# Designing a nanobody against a SWIM-type domain-containing protein

The target is a SWIM-type domain-containing protein from Diversispora.

Target sequence: MNNFQSDNGEGSSSVLGKRKADKRGPSNTESKRKKAKNKNEPEKRAARIIKTCNKENKKRIERALTEFLHLVGFKEINPTHQEYSVLGPTGHVYTAVISSTVSCSCPDFSLGFHCKHLFFVFLKVLKINSNCYLTYQKALITPELRFIFKKSSKIVLPTEKEIEKLMAIASIKRKPIDGNCSVCMEPLNNGQKLIWCQSGCGNNIHQDCFSEWTTQKVTCVYCRTEWKNRM

Starting nanobody, numbered sequentially along the chain: QVQLQESGGGLVQAGGSLRLSCTYSGQSSIYYADGWFRQAPGKERETVATIVDFDGKTQYADAVKGRFTISRDNAKDTVYLEMNSLKPEDTAVYYCASAGNPDSRPGDYNWGQGTQVTVSS

Computed backbone of the complex, before any changes:
């Protein structure tokens, strides 16, 4: 099920050679190229507006408001581009980006989801109301970005000591990665992908072994707690 | 949960002025749009003025154009309605409300409690 082959064959980036532009000089057809610069035209959004917040995103909003999520870093790259370091329940820190498009370095975003880390930034860091349509857009325009970033001047980061305390809390909830997976009896640290019980005992399990366990019920292998925090 | 609180209502003579304020409390005040609405006794609630939060674009009812001004102060999380040249027909309970997106309907707005404005002749 997790058999996406790592692409070790990408050694053929076929365009490593950079083409130099040939300078033939314009031949008198300049009118079409001059029309691209019109400052009065409305800014085009990089993705289609999403009119409603679907049911899955409402669940992610609720998780963003209630789960162990903390802002641990912040960078303003330019007036329409900000980056946020978000500590999550797994003890990992992911980078959420809000700009003309939004993104996050977390696995859920790479699978195509509007992840809870993005919702956390919109709702808890930027203080946007959960009913506001901006919270679930894939793309934002300059007036919207300028408006929501006015609140970022009030961002107060934890101190280094506070961050260490938050990291320790996250680590305590997740058990150390040692010993064997209870399903396959192989070492947890054998190169396979891991997931862990966030709602209950904090024990680790191989992702594939969890998938085999959960064909009937979505519960933790160790503590039998319902697996509610899988996203 | 965001709560809205109107203030600044009261009794004023015709031709006078009032400034209504709508203050947000709670977690967040950023929405798509804010507005002022009014309801006179025995009448349906009507839109008075609206403002789109991110670009400041406004709209006004014909009856108040040129006399009323809606504005937003993001630093104070407050929406204002400046009411000038008041007339007895402006007498109503005034409400502020916020909408989360362009397609929101009045039932989905976040409404304030209302403040009475009475204009005497």
């Amino acid at each position: 099920m997790n058999n996406f082959q790592s692409d070790n064959g990408e050694g053929s980036s076929s365009v490593l050679g950079k083409r130099k532009a040939d300078k033939r000089g314009p031949s008198n057809t300049e009118s079409k190229r001059k029309k691209a610069k019109n400052k009065n035209e409305p800014e085009k959004r990089a993705a289609r507006i999403i009119k409603t917040c679907n049911k899955e995103n409402k669940k992610r909003i609720e998780r963003a408001l209630t789960e162990f999520l903390h802002l641990v870093g912040f960078k303003e790259i330019n007036p329409t581009h900000q980056e946020y370091s978000v500590l999550g329940p797994t003890g990992h820190v992911y980078t959420a980006v809000i700009s003309s498009t939004v993104s996050c370095s977390c696995p859920d975003f790479s699978l195509g989801f509007h992840c809870k880390h993005l919702f956390f930034v919109f709702l808890k860091v930027l203080k946007i109301n959960s009913n506001c349509y901006l919270t679930y857009q894939k793309a934002l325009i300059t007036p919207e970005l300028r408006f929501i970033f006015k609140k970022s001047s009030k961002i107060v980061l934890p101190t280094e000591k506070e961050i260490e305390k938050l990291m320790a809390i996250a680590s305590i909830k997740r058990k150390p990665i040692d010993g064997n997976c209870s399903v396959c009896m192989e070492p947890l640290n054998n190169g396979q992908k891991l997931i862990w019980c966030q709602s209950g005992c904090g024990n680790n399990i191989h992702q594939d072994c969890f998938s085999e366990w959960t064909t009937q019920k979505v519960t933790c292998v160790y503590c039998r707690t319902e697996w509610k925090n899988r996203m | 949960q965001v709560q809205l609180q109107e203030s600044g209502g009261g009794l004023v003579q015709a031709g006078g002025s009032l400034r209504l304020s709508c203050t947000y409390s709670g977690q967040s005040s950023i929405y798509y749009a804010d507005g002022w609405f009014r309801q006179a006794p025995g009448k349906e609630r009507e839109t008075v003025a609206t403002i789109v939060d991110f670009d400041g674009k406004t709209q006004y009812a014909d009856a108040v154009k040129g006399r009323f001004t809606i504005s937003r102060d993001n630093a104070k999380d407050t929406v204002y309605l400046e009411m000038n040249s008041l007339k007895p027909e402006d007498t109503a309970v005034y409400y502020c409300a916020s909408a989360g997106n362009p397609d929101s309907r009045p039932g989905d707005y976040n409404w304030g409690q209302g403040t009475q404005v009475t204009v005497s002749s």

Nothing here is measured in a lab: every structure is predicted, and every outcome reflects how a model rates the interface.

## 1. S28->D and I30->L

In the binder's CDR1 loop, S28 hydrogen-bonds to the backbone of target K127, while I30 rests against target I128, F147 and K151. What happens with S28->D and I30->L together?

The mutant ranks far worse than the starting design, which remains our template. The model cannot place it reliably, and either the new charge or the altered branching could be responsible.

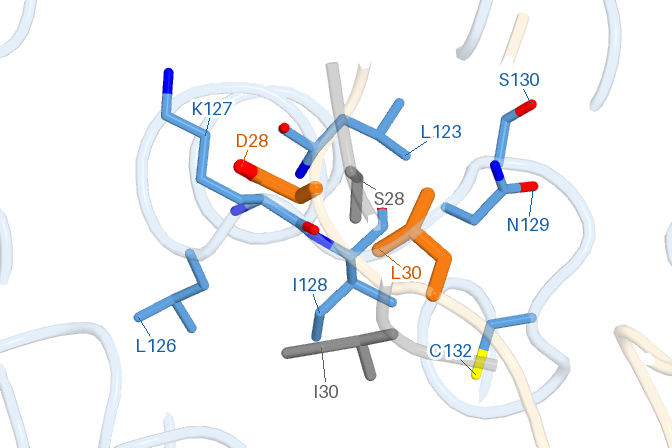
S28->D and I30->L on the earlier pose near target K127, I128 and N129, with old side chains gray, new ones orange and target residues blue. Each close-up shows one of several predicted models, with close polar atoms joined by dashes; the description keeps to bonds found in a majority of the models.

## 2. S28->I

Binder S28 also lies against target K127 and N129. What does S28->I do alone?

Predicted affinity decreases, and no dependable pose emerges. A branched, greasy side chain may be too bulky this close to the target backbone.

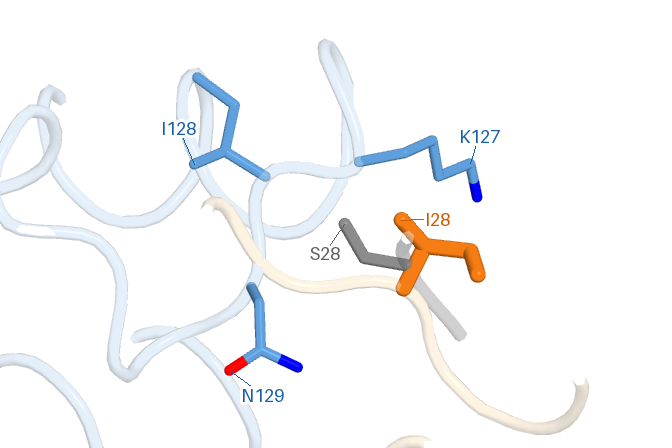
S28->I on the earlier pose, beside target K127, I128 and N129.

## 3. N101->H

In CDR3, binder N101 leans on target Y133. How does a ring fare here, with N101->H?

It ranks worse. Histidine touches target K51 as well as Y133, but the binder shifts, perhaps at a cost that outweighs the added contact.

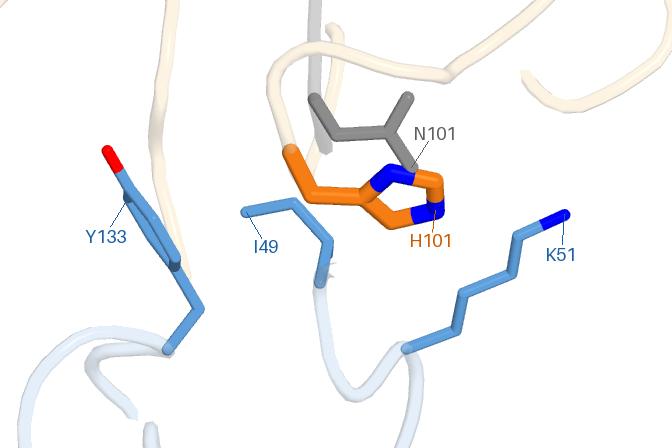
N101->H near target K51 and Y133, with the old binder laid onto the new pose.

## 4. S28->P and Y31->L

Binder S28 and Y31 hydrogen-bond to target K127 and N129, respectively. What follows from S28->P with Y31->L?

By the model, this mutant is less likely to bind, and its placement is uncertain. Proline may constrain the loop, or leucine may be a poor substitute for a flat ring.

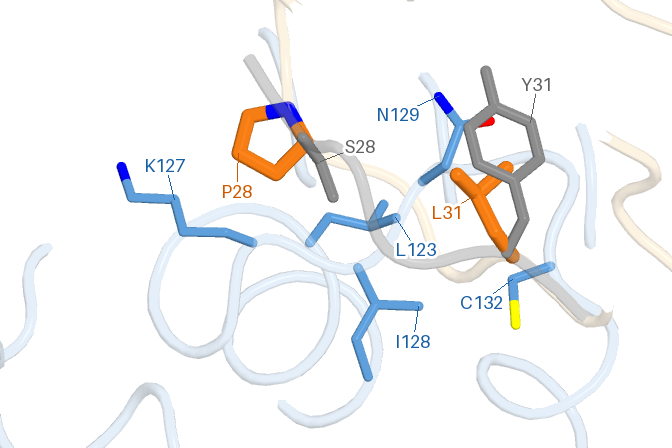
S28->P and Y31->L on the earlier pose, near target K127 and N129.

## 5. I30->F

Binder I30 sits among target I128, F147 and K151, its backbone bonded to that of N129. How does this patch respond to I30->F?

Predicted affinity falls sharply, leaving no trustworthy pose. The space probably fits isoleucine too closely to admit a phenyl ring.

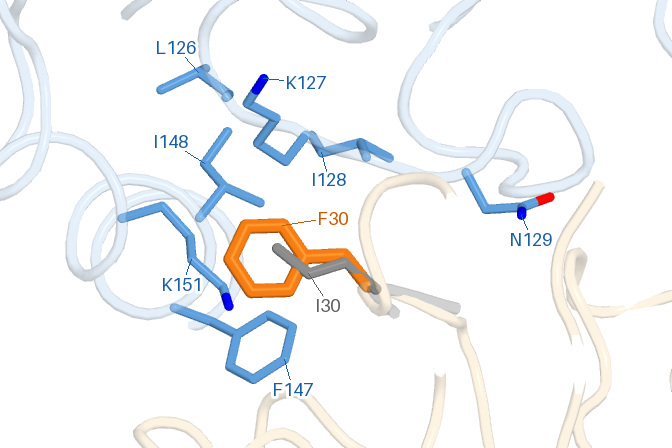
I30->F on the earlier pose, among target I128, F147 and K151.

## 6. K57->R

Binder K57, in CDR2, has no stable partner on the target. Does K57->R matter?

It does: the mutant ranks better and becomes the template. Arginine only grazes target Q5, S6 and D7, but the binder repositions. Its Y32 now hydrogen-bonds to the backbone of target Q5, while its F37 and T47 engage target N3. The gain plausibly comes from recruiting this N-terminal stretch.

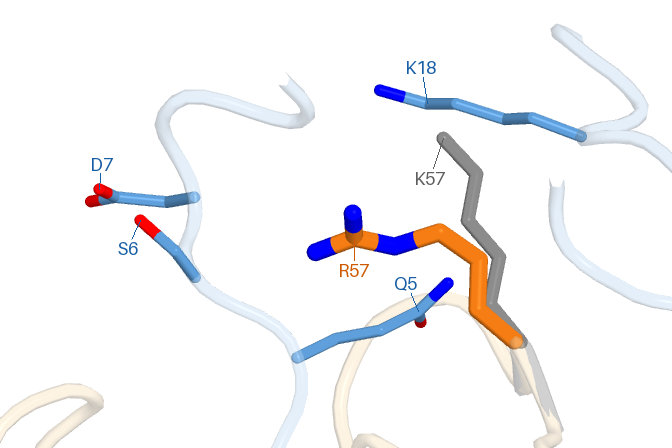
K57->R near target Q5, S6 and D7, with the old binder laid onto the new pose.

## 7. N101->H with R57 present

Binder N101 still contacts target Y133. What does N101->H do on this template?

Predicted affinity is essentially unchanged, so N101 stays. Histidine touches target Y133 and K51 and hydrogen-bonds to the K51 backbone, while binder S29 gains a backbone bond to target K127. These added contacts do not explain the flat result.

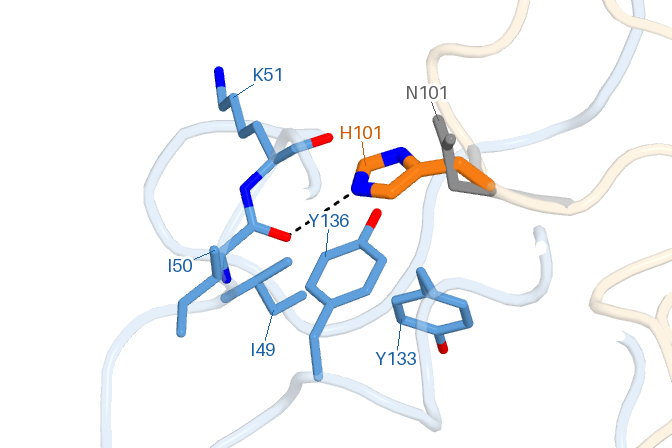
N101->H beside target K51, Y133 and Y136.

## 8. Y32->I and R57->T

Binder Y32 bridges target Y133 and the Q5 backbone, while R57 skims target Q5 to D7. What about Y32->I with R57->T?

The mutant is much less likely to bind, by the model, which finds no convincing arrangement. Isoleucine cannot supply tyrosine's hydrogen bond, though losing arginine may matter too.

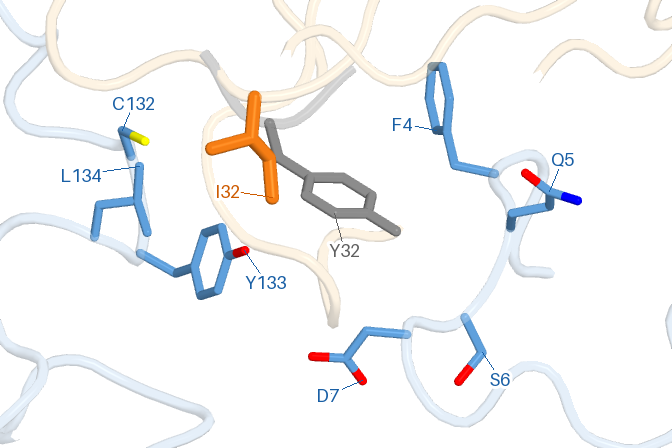
Y32->I on the earlier pose, near target Q5 and Y133.

## 9. Y32->D and A33->G

Next to that bridging Y32, binder A33 touches target F4. Where do Y32->D and A33->G lead?

To a far worse ranking, with no reliable pose. Both changes remove packing surface, and glycine may loosen the loop, but their effects cannot be separated.

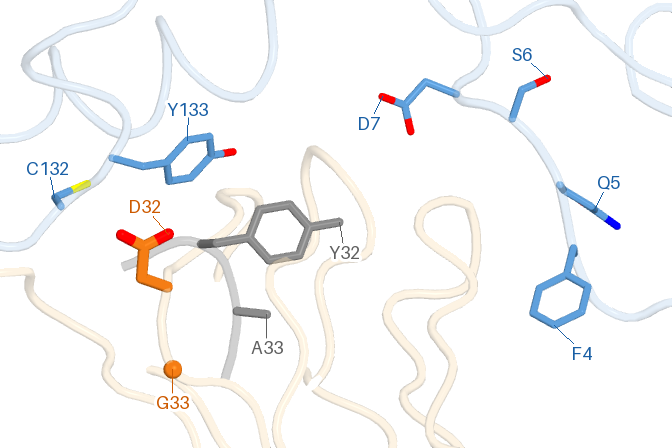
Y32->D and A33->G near target F4, Q5 and Y133.

## 10. T50->S and G100->Y

Binder T50 contacts target F4, and G100 pairs backbone to backbone with target Y133. How do T50->S and G100->Y compare?

Predicted affinity decreases. Both contacts survive, and the new tyrosine reaches target N129, N131 and C132. However, the binder moves, and despite other gains its I30 and Y31 lose their hydrogen bonds to target N129. The pair seems to disturb CDR1's hold.

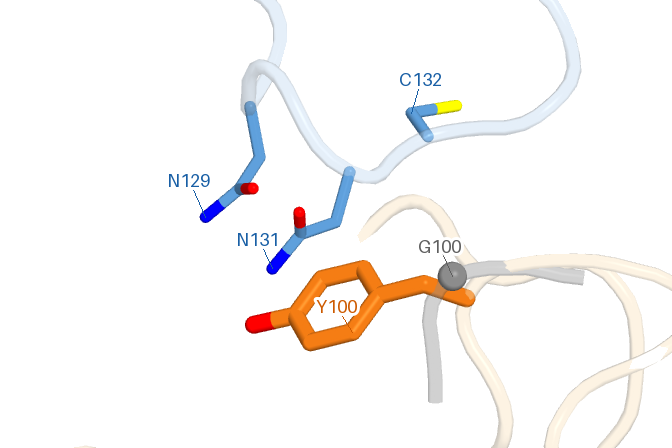
G100->Y beside target N129, N131 and C132.

## 11. T58->Y

Binder T58 makes only glancing contact with target Q5. What comes of a larger side chain, T58->Y?

The mutant ranks far worse and cannot be placed with confidence. So faint an original contact does not explain the drop.

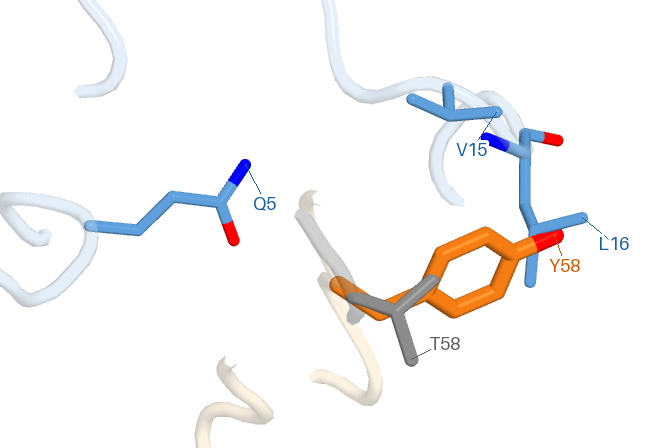
T58->Y on the earlier pose, near target Q5, V15 and L16.

## 12. R57->S and N101->H

Binder R57 brushes target Q5 to D7, and N101 meets target Y133. What if R57->S accompanies N101->H?

Predicted affinity decreases steeply, with no credible pose. Since N101->H alone is neutral on this template, the loss of arginine is the likelier cause.

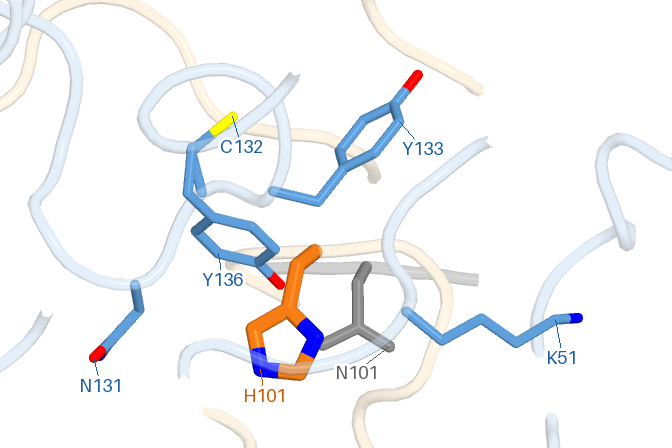
N101->H on the earlier pose, near target K51 and Y133.

## 13. Y31->F and D53->L

Binder Y31 hydrogen-bonds to target N129, and D53 lies against target F147. What happens when Y31->F and D53->L remove their polar groups?

Predicted affinity increases, and both changes join the template. F31 and L53 keep the same neighbors. Binder S28 gains hydrogen bonds to the target backbone at K127 and N129, although binder D77 loses its salt bridge to target K151. Leucine probably suits an aromatic surface better than a carboxylate does, but neither change is tested alone.

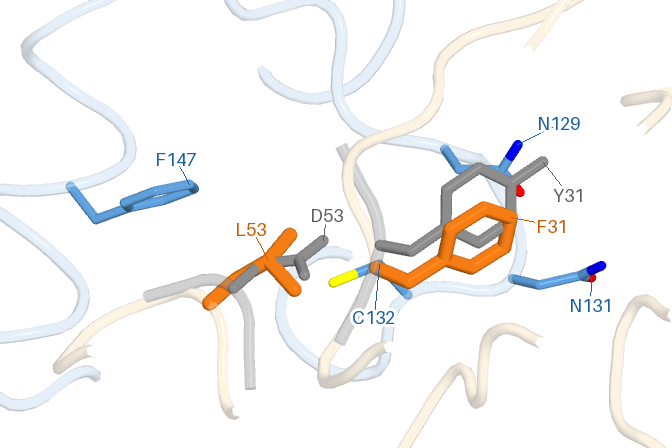
Y31->F and D53->L with target N129 and F147.

## 14. Q59->H

Binder Q59 just reaches target Q5. Does Q59->H make a difference?

Yes, it ranks worse. Histidine holds no consistent target contact, though so small a loss is at best a partial explanation.

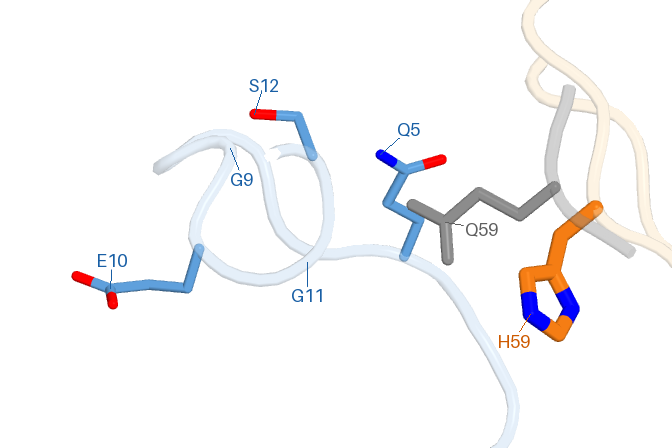
Q59->H near target Q5 and E10.

## 15. S28->G

Binder S28 now hydrogen-bonds to the backbone at target K127 and N129. What happens when S28->G removes its side chain?

The mutant is more likely to bind, by the model, and takes over as the template. G28 retains a backbone bond to target N129. As the binder resettles, its S29 and I30 pair with the backbone of target K127, and its A75 bonds to target K154. Glycine's small size and flexibility likely let the two backbones fit together.

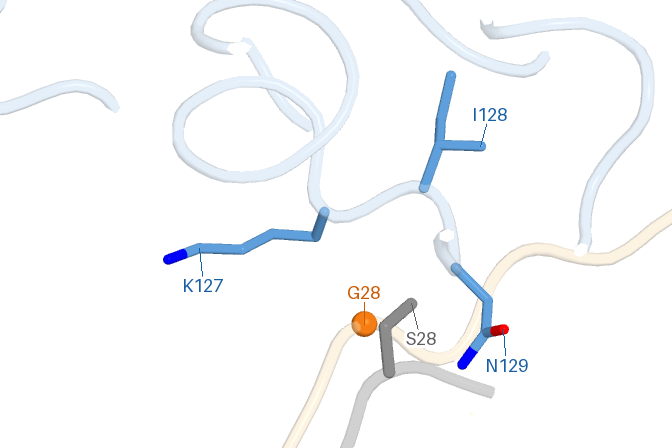
S28->G beside target K127, I128 and N129.

## 16. G28->L

Binder G28 holds target N129 through its backbone alone. How does G28->L fare?

It ranks far worse. Leucine finds no lasting contact, the pose moves, and binder S29 and I30 lose their backbone bonds to the target. Bulk here apparently pries the loop away.

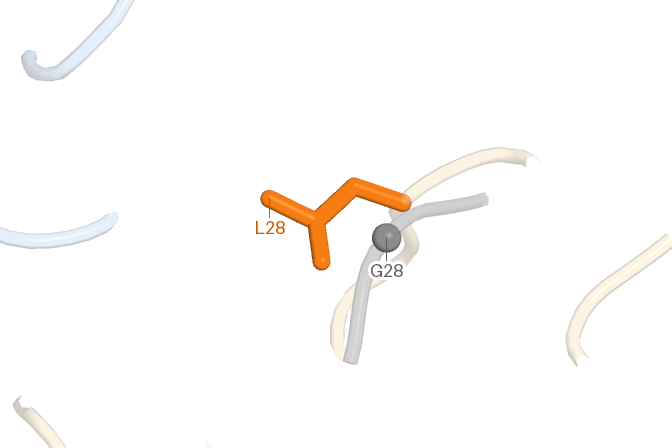
G28->L, with the old binder laid onto the new pose and no target residue close enough to draw.

## 17. F31->G

Binder F31 rests on target N129. What does glycine do here, with F31->G?

Predicted affinity drops greatly. G31 scarcely reaches target N129 and C132, and binder N110 loses its hydrogen bond to target N131. The ring probably provides both packing and support for the loop.

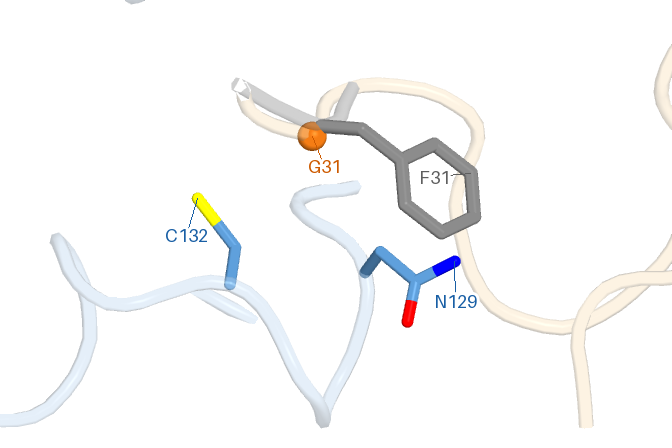
F31->G near target N129 and C132.

## What this target wants

The best design is mutant 15, which carries S28->G, Y31->F, D53->L and K57->R. It ranks far better than the start, with a confidently predicted interface.

Final sequence: QVQLQESGGGLVQAGGSLRLSCTYSGQGSIFYADGWFRQAPGKERETVATIVLFDGRTQYADAVKGRFTISRDNAKDTVYLEMNSLKPEDTAVYYCASAGNPDSRPGDYNWGQGTQVTVSS

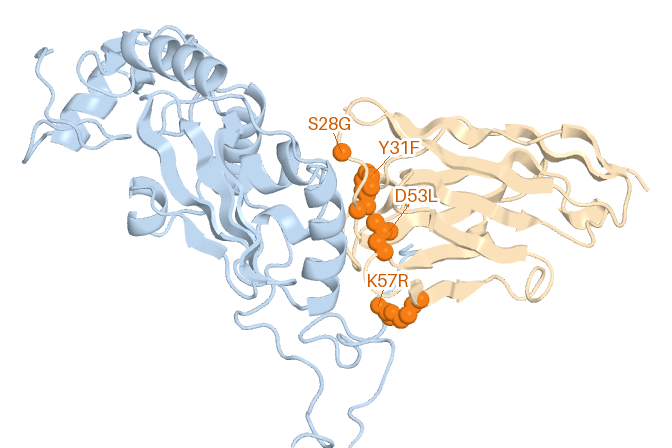
The final complex, with the target pale blue, the binder pale orange and side chains that differ from the start as orange spheres.

The predictions favor a CDR1 that pairs its backbone with target K127 to N129, using glycine at binder position 28, isoleucine at 30 and an aromatic ring at 31. Around target F147, they favor hydrophobic partners, here binder I30, L53 and F54.

The favored design also holds target Y133 with binder Y32, N101 and the G100 backbone, and surrounds target F4 with binder A33, F37, T50, A99 and Y109. Arginine is preferred at binder position 57 despite its light contact. Salt bridges join binder D77 to target K151, restored in the final model, and binder D103 to target K51, though neither is tested directly.

The predictions argue against larger side chains at binder position 28, phenylalanine at 30, glycine at 31, tyrosine at 58 and histidine at 59. Replacing Y32 or G100 also fares poorly, though only paired changes show this. Above all, extra contacts do not appear to pay when they cost CDR1 its backbone pairing with the target.